# Designing a nanobody against a DsrE family protein

Target, a DsrE family protein from a Nitrospirota bacterium: MAAYLILISSAPDTKNFNRVFYTAGSLREDKNDVSLFFIQDGVRAAIDSDWPTKRELDKLINSGVKCYALDEDLRLRGFEKSILLSEIIPAGYNELVELMAAEGVSTLGAF

Starting nanobody: QVQLVESGGGLVQAGGSLRLSCGASGTTSPFFFSGWYRQASGKQRELVASILDDVFTLYADSVKGRFTISRDNAKNTVYLQMNSLKPEDTAVYYCKAILIEDDFLYDYWGQGTQVTVSS

Predicted structure:
């Protein structure tokens, strides 16, 4: 069992989103410790909207995956915290760097 | 094969300065995250300084105001300028970097470089 931080920088249902989202699912099925951190356009996955794979995100969260969204990127896109899905943890750059820097954590992503 | 190579360590008197370098060889891929860690004998490795994509730097409280992290993207190199060095800064310093390779992030660690600060 290993620990992974998956950065998702692309909007839902795009090529790079799907590549890393599928990877997160596979790592979690293998019982690794997985966290998702939405940055850039990826924060669109963290707001209350209807996108085709949203049900799959709910499954990951219910399996114990922690999900974060970068406050700066939400703000730059005009997204209020009130429209953030309740399961998503809003977090700043300090929290992002601390997660990326943690001992034993591998950071993955597609850009 | 990608490798991170640290340089610039050595012996220095208290109050002195050193500049550490960490270069990525075997690739021209840009850095997304770079960090300097240190491990003193008998202690846990700790994060000293980090820089994320030219937008955010974070320092350990023990080095704020004395150390500066920077990078040169054209050279795929990250630096740690260490000023006003103290004996308690003595440690092996390690570089960690996350590179963007073919649209994916990959973690790498350097082998470490010794910094010794004498009284």
């Amino acid at each position: 069992m290993a620990a992974y931080l998956i950065l998702i920088s692309s909007a839902p249902d795009t090529k790079n989103f799907n590549r890393v989202f599928y990877t997160a699912g596979s790592l979690r099925e293998d019982k690794n410790d997985v966290s998702l951190f939405f940055i850039q356009d990826g924060v669109r996955a963290a707001i209350d909207s209807d996108w085709p794979t949203k049900r799959e995100l709910d499954k990951l969260i219910n399996s114990g995956v922690k999900c974060y969204a970068l406050d700066e990127d939400l703000r730059l896109r005009g997204f209020e915290k009130s429209i953030l899905l309740s399961e998503i943890i809003p977090a700043g750059y300090n929290e992002l760097v601390e997660l990326m820097a943690a001992e034993g954590v591998s950071t993955l992503g597609a850009f | 094969q990608v490798q991170l190579v640290e340089s610039g360590g050595g012996l220095v008197q208290a109050g002195g300065s050193l500049r550490l370098s960490c270069g990525a060889s075997g690739t021209t891929s840009p850095f997304f995250f770079s960090g300097w860690y240190r491990q003193a004998s008998g202690k846990q490795r700790e994060l000293v300084a980090s820089i994320l994509d030219d937008v955010f730097t974070l320092y350990a409280d023990s080095v704020k105001g004395r150390f500066t992290i920077s990078r040169d993207n054209a050279k795929n190199t990250v630096y740690l300028q260490m000023n006003s060095l103290k004996p308690e800064d003595t440690a092996v310093y390690y570089c960690k970097a996350i590179l963007i390779e073919d649209d994916f992030l990959y973690d790498y660690w350097g082998q470490g470089t010794q910094v010794t600060v004498s009284s």

The nanobody's CDR1, CDR2 and framework meet a largely hydrophobic target helix running from Y93 to A101. CDR3 lies along the target's last strand and tail, T107 to F111, and also reaches target L7 and R19. Numbering is sequential along each chain, with no antibody scheme.

Nothing here is measured: all structures and binding effects are computed predictions. Each step mutates the parent sequence, the best nanobody so far.

## The CDR loops across the helix and tail

Problem: Step 1 changes F to V at position 33, V to K at position 55 and D to M at position 107. The originals touch target M100, Y93 and the T107 backbone, respectively. What follows?

Solution: The set is predicted to diminish binding sharply, leaving no reliable pose. Lost aromatic bulk, added charge or a lost hydrogen bond could each be responsible.

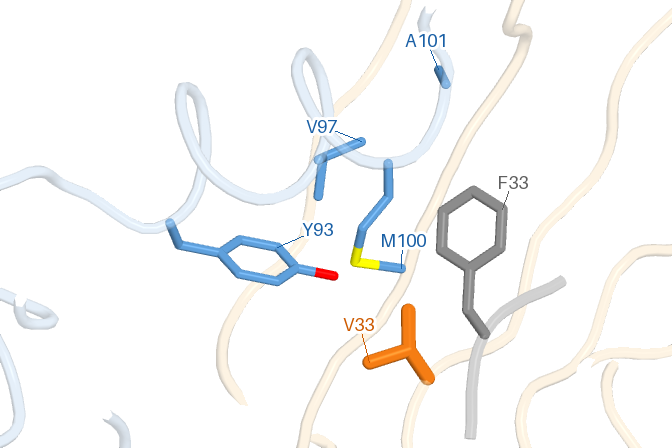
F to V at position 33 near target Y93, V97, M100 and A101, with the old side chain gray, the new one orange and target residues blue. Each close-up shows one of several predicted models, with close polar atoms joined by dashes; some don't hold up in repeat predictions, and the text doesn't count them.

Problem: Step 2 makes F to Y at position 56, D to G at position 103 and F to E at position 104. Binder F56 rests on target Y93, N94 and V97, D103 on target F111, and F104 on target R19 and A110. How does binding respond?

Solution: Predicted binding is about unchanged. Binder Y56 keeps the helix contacts, G103 keeps only a backbone hydrogen bond to target F111, and E104 forms a salt bridge with target R19. The charge pair may offset the lost packing.

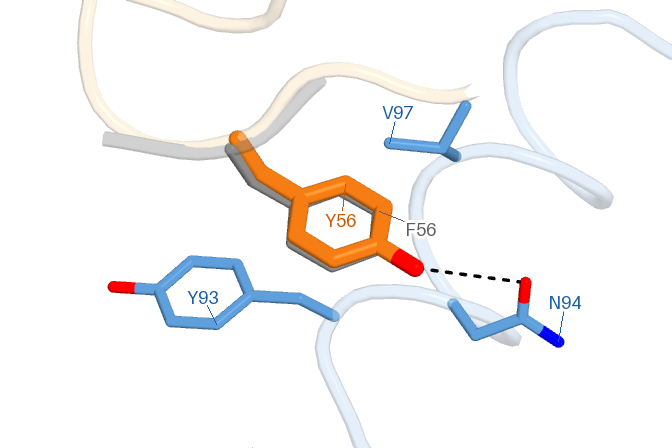
F to Y at position 56 beside target Y93, N94 and V97.

Problem: With those same starting contacts, what if step 3 makes F to P at position 56, D to E at position 103 and F to Q at position 104?

Solution: This is predicted to diminish binding greatly, and the pose becomes uncertain. Proline may distort CDR2, and glutamine offers target R19 neither a ring nor a negative charge, but no mutation is tested alone.

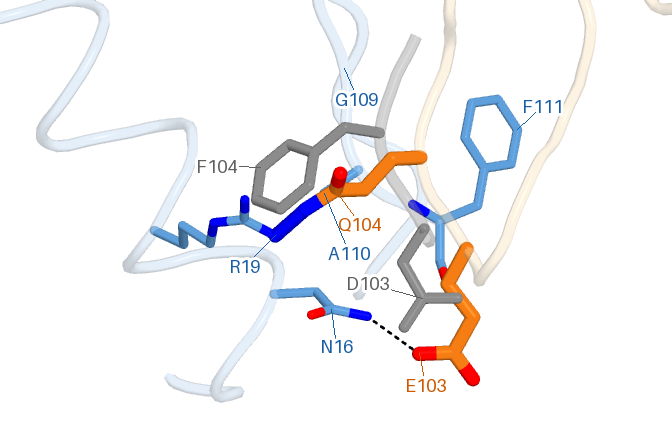
D to E at position 103 and F to Q at position 104 near target R19, A110 and F111.

Problem: Binder L58 in CDR2 leans on target V97. What does L to M at position 58 do in step 4?

Solution: Predicted binding hardly moves, so the parent sequence stays. Methionine touches target V97 and E98, apparently serving as an equivalent hydrophobic filler.

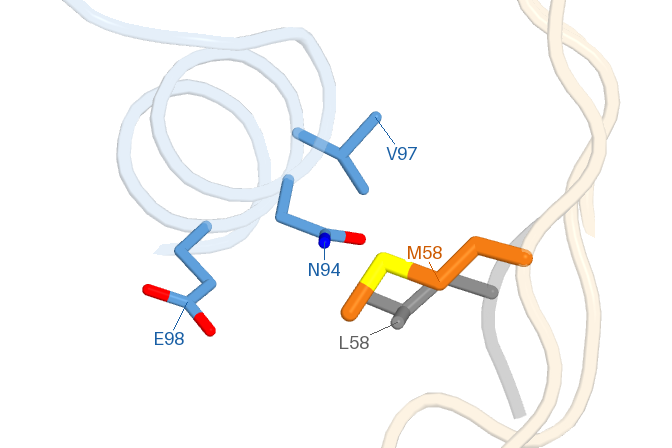
L to M at position 58 beside target N94, V97 and E98.

## CDR3 along the target's last strand

Problem: Binder L105 nestles among target L7, L108, G109 and F111, sharing a backbone hydrogen bond with G109. How does step 5, L to W at position 105, fare?

Solution: Tryptophan is predicted to diminish binding severely, with no trustworthy pose. Its large ring probably cannot fit this space while preserving the backbone pairing.

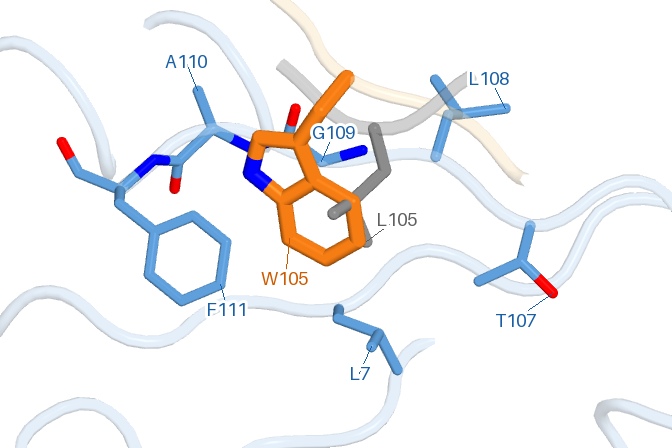
L to W at position 105 near target L7, L108, G109 and F111.

Problem: Step 6 combines F to L at position 33, L to V at position 105 and D to P at position 107. The originals contact target M100, the pocket around target L7, and the target T107 backbone, respectively. What is expected?

Solution: The combination is predicted to diminish binding steeply and gives no convincing complex. Valine may underfill the pocket, proline lacks a backbone NH for strand pairing, and the ring at position 33 is gone. Their shares are unknown.

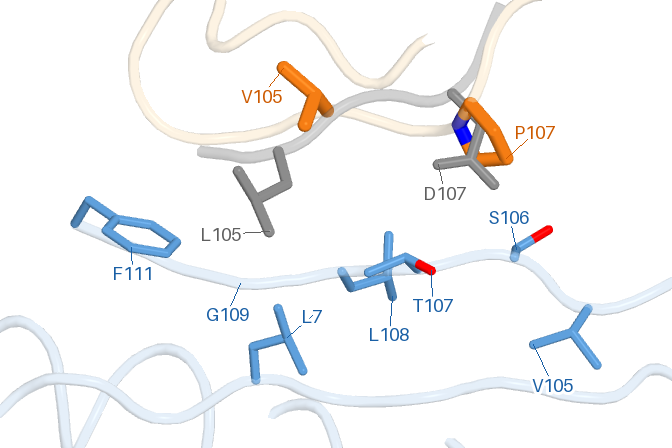
L to V at position 105 and D to P at position 107, overlaid on the earlier pose near target L7, T107 and F111.

Problem: Step 7 makes V to L at position 55, D to N at position 103 and D to S at position 107. The old residues meet target Y93, F111 and T107, respectively. Does it matter?

Solution: Together they are predicted to diminish binding. Binder N103 retains its contacts, but L55 only grazes target Y93 and S107 scarcely reaches target T107. These loosened contacts are plausible causes.

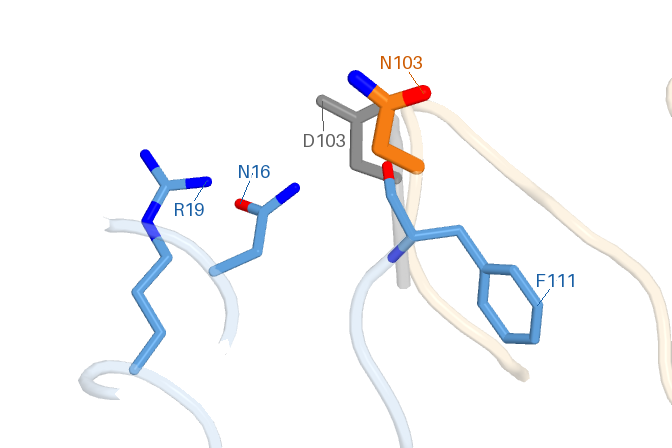
D to N at position 103 near target N16, R19 and F111.

## The face against the helix

Problem: Binder S50 in CDR2 just brushes target V97. What comes of S to T at position 50 in step 8?

Solution: Binding is predicted to stay level. Threonine settles against target V97, but the extra methyl group seems to add little.

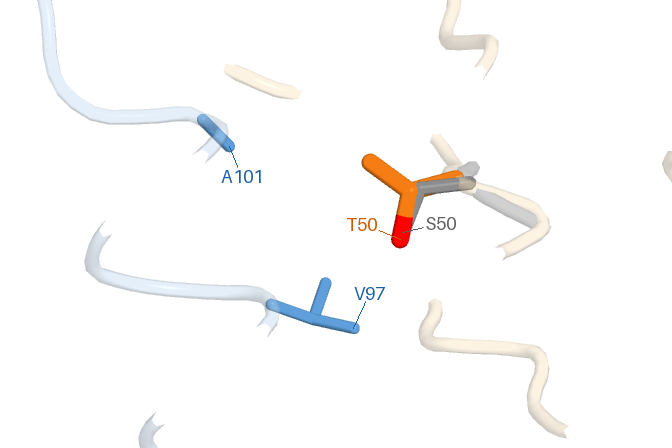
S to T at position 50 beside target V97 and A101.

Problem: Binder L52 sits against target Y93, L96, V97 and M100. What about step 9, L to E at position 52?

Solution: Glutamate is predicted to diminish binding drastically, and no dependable pose emerges. Burying a charge against this hydrophobic patch probably costs hydration without supplying a partner.

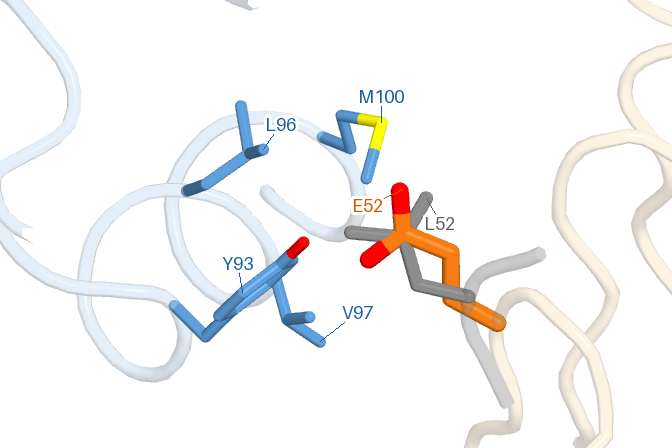
L to E at position 52 facing target Y93, L96, V97 and M100.

Problem: Step 10 brings F to L at position 56, L to I at position 58 and D to G at position 103. Binder F56 covers target Y93, N94 and V97, L58 touches target V97, and D103 meets target F111. What happens?

Solution: The trio is predicted to diminish binding. Binder L56 keeps the same partners, I58 adds target N94, and G103 retains only the backbone bond. Framework R45 also gains a salt bridge to target E103. These contacts do not readily explain the decline.

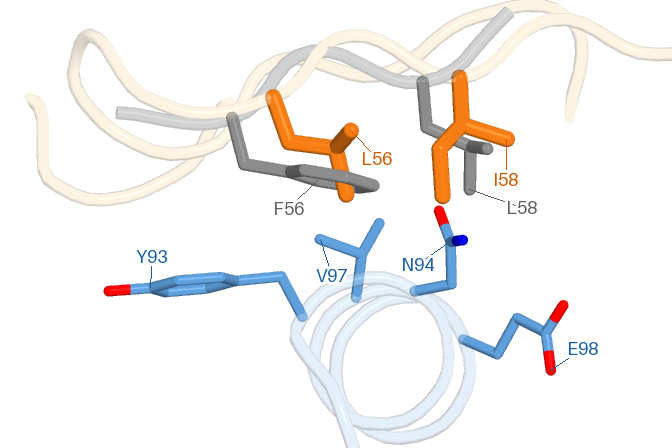
F to L at position 56 and L to I at position 58 along target Y93, N94, V97 and E98.

Problem: Step 11 returns to binder S50 and its faint contact with target V97. What does S to M at position 50 do?

Solution: Little change in binding is predicted. Binder M50 and F33 both gain packing against target V97, while binder K96 and D107 lose hydrogen bonds to the target backbone. Gains and losses may cancel.

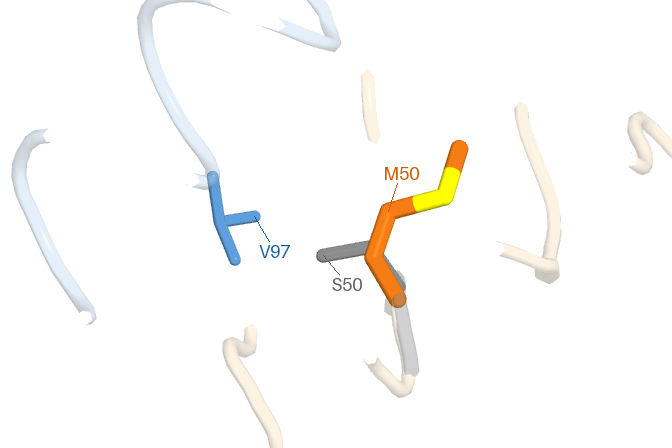
S to M at position 50 beside target V97.

Problem: Step 12 makes F to E at position 32, L to V at position 52 and L to W at position 58. Binder F32 lies against target L7, M100 and F111, while L52 and L58 line the helix. What results?

Solution: The set is predicted to diminish binding heavily, with no credible pose. A charge among hydrophobic residues is one suspect, though the shorter valine or bulkier tryptophan could contribute.

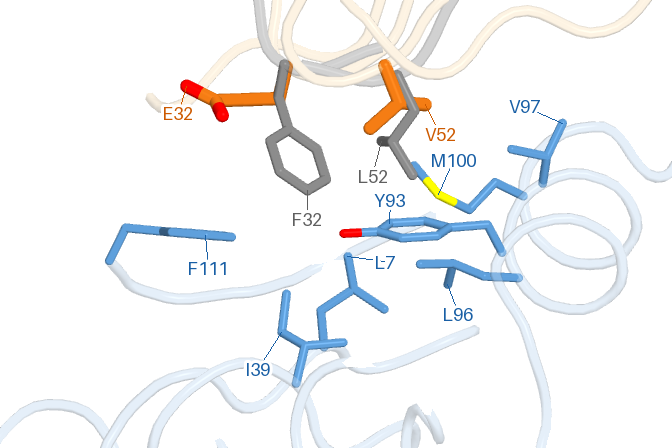
L to V at position 52 and F to E at position 32, overlaid on the earlier pose near target L7, Y93, M100 and F111.

## CDR3 and the rim of the site

Problem: Step 13 joins F to H at position 56, D to G at position 103 and Y to K at position 106. Binder F56 touches target Y93, N94 and V97, D103 touches target F111, and Y106 has no lasting contact. How does this compare?

Solution: It is predicted to boost binding and becomes the parent sequence. Binder H56 touches only target Y93, which V55 leaves. Binder G103 keeps the backbone bond, and K106 has no steady partner. Binder L58 gains target E98, and R45 forms a salt bridge with target E103. That bridge and the glycine also occur in step 10, so neither guarantees a gain, and the cause remains unresolved.

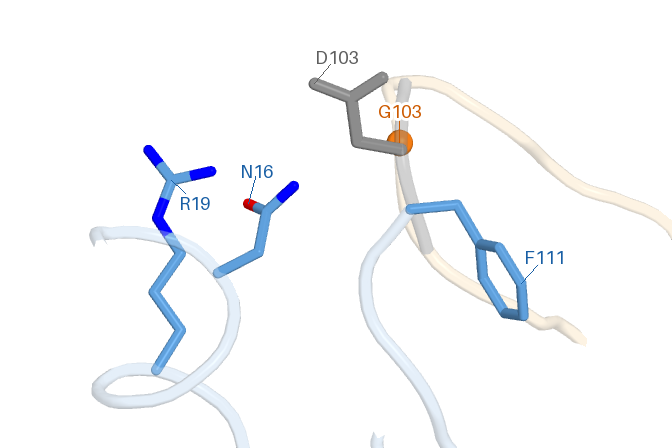
D to G at position 103 near target N16, R19 and F111.

Problem: Binder G103 holds target F111 through its backbone alone. What does step 14, G to Y at position 103, bring?

Solution: Tyrosine is predicted to diminish binding. Yet it keeps the bond and adds packing on target F111, while binder D107 gains target S106. Contacts do not explain this, though the loop may prefer glycine's flexibility.

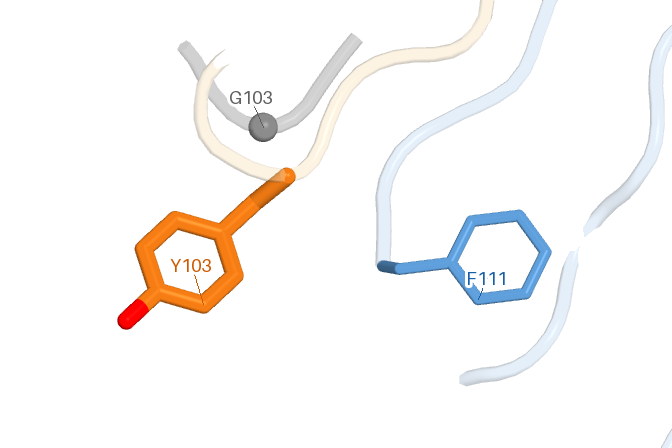
G to Y at position 103 beside target F111.

Problem: Binder I100 in CDR3 makes no consistent target contact. Does I to V at position 100 matter in step 15?

Solution: Predicted binding holds steady. Valine likewise has no regular partner, which may explain the tolerance, although binder K96 loses its bond to the target M100 backbone.

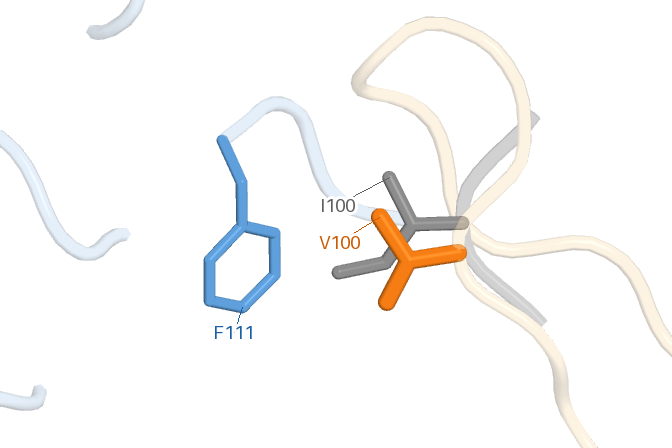
I to V at position 100 near target F111.

## The strand edge and the helix end

Problem: In the current parent sequence, binder D107 only skims target V105, S106 and T107. What is the effect of D to E at position 107 in step 16?

Solution: The mutation is predicted to boost binding and is carried forward. Glutamate touches the same residues just as lightly, while binder R45 gains packing against target E103. The benefit may be indirect, since local contacts do not account for it.

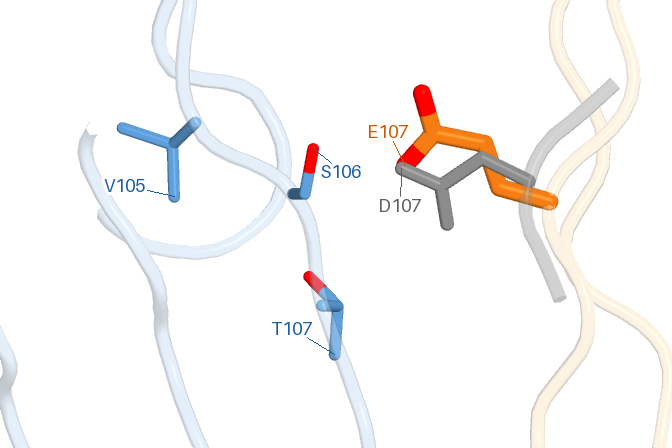
D to E at position 107 beside target V105, S106 and T107.

Problem: Binder F33 now rests on target M100 and A101. How does F to L at position 33 fare alone, in step 17?

Solution: Leucine is predicted to diminish binding. It keeps only target M100, and binder R45, L52 and I98 lose packing on target E103, M100 and T107, respectively. The ring probably helps seat the surrounding interface.

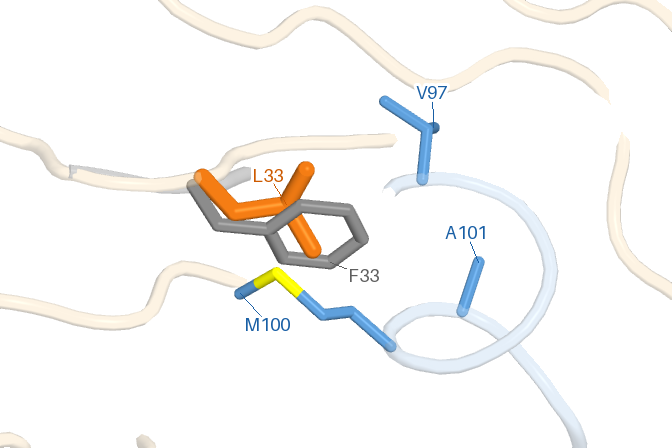
F to L at position 33 beside target V97, M100 and A101.

Problem: Binder L58 touches target V97 and E98. What follows L to H at position 58 in step 18?

Solution: Binding is predicted to remain similar, and leucine stays. Histidine adds packing and a hydrogen bond with target N94, and binder E107 bonds to the target T107 backbone. Possibly offsetting this, binder F33 and Y37 lose target A101, and R45 loses packing on target E103.

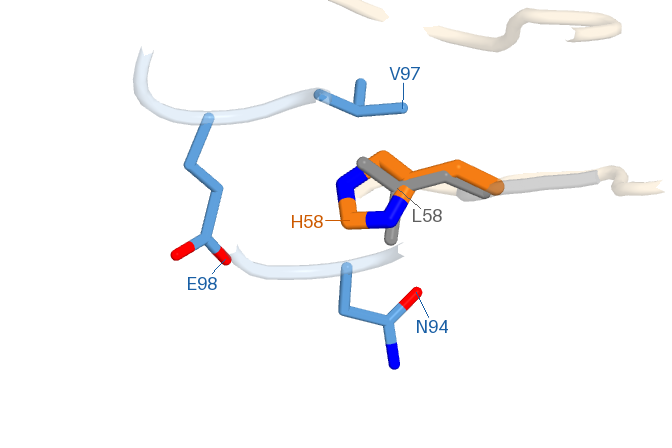
L to H at position 58 near target N94, V97 and E98, with the old binder overlaid on the new pose.

Problem: Binder E107 lightly touches target V105, S106 and T107. What does E to N at position 107 do in step 19?

Solution: Asparagine is predicted to boost binding and is kept. It lies against target S106 and hydrogen bonds to the target T107 backbone. Binder K96 switches its bond from the backbone of target M100 to that of V105, while binder I98 and I100 lose packing on target T107 and F111. A neutral amide, able to donate and accept hydrogen bonds, plausibly suits this strand edge.

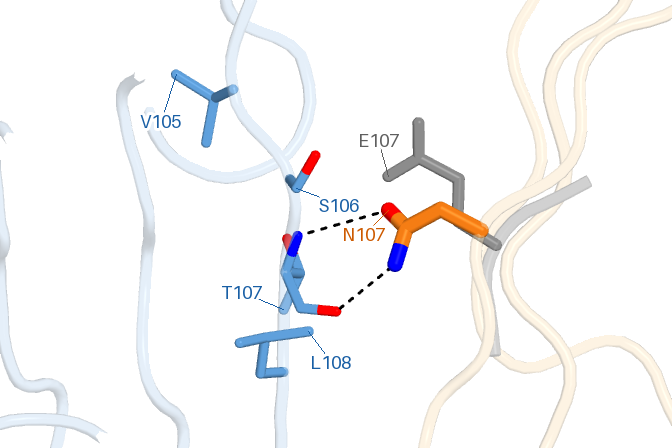
E to N at position 107 beside target V105, S106, T107 and L108.

## The whole interface

The best design comes from step 19 and carries binder H56, G103, K106 and N107. It is predicted to boost binding greatly over the start, with a confidently modelled interface.

Final nanobody: QVQLVESGGGLVQAGGSLRLSCGASGTTSPFFFSGWYRQASGKQRELVASILDDVHTLYADSVKGRFTISRDNAKNTVYLQMNSLKPEDTAVYYCKAILIEDGFLKNYWGQGTQVTVSS

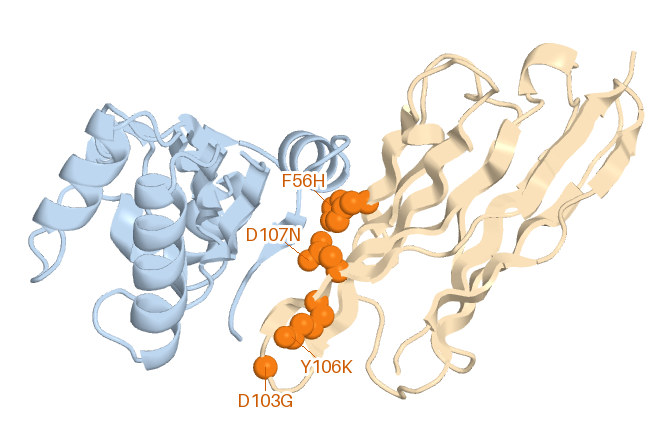
The final complex, with the target pale blue, the binder pale orange and side chains that differ from the start as orange spheres.

What does this target want? The predictions favor a hydrophobic core, with binder F32 against target L7, M100 and F111, F33 and L52 on the helix, and L105 in the pocket beside the tail.

Around that core, they favor backbone pairing from binder G103 and L105 to target F111 and G109, and asparagine at position 107 against the strand. Binder F104 covers target R19, while framework Y37, L47 and R45 hold target A101 and E103. Binder H56 and K106 are favored only as part of a group with G103. Positions 50, 58 and 100 tolerate the single mutations tried.

The predictions argue against burying a charge at binder position 52, putting tryptophan at 105, removing the ring at 33 or replacing the glycine at 103 with tyrosine. Extra contacts alone do not ensure stronger predicted binding.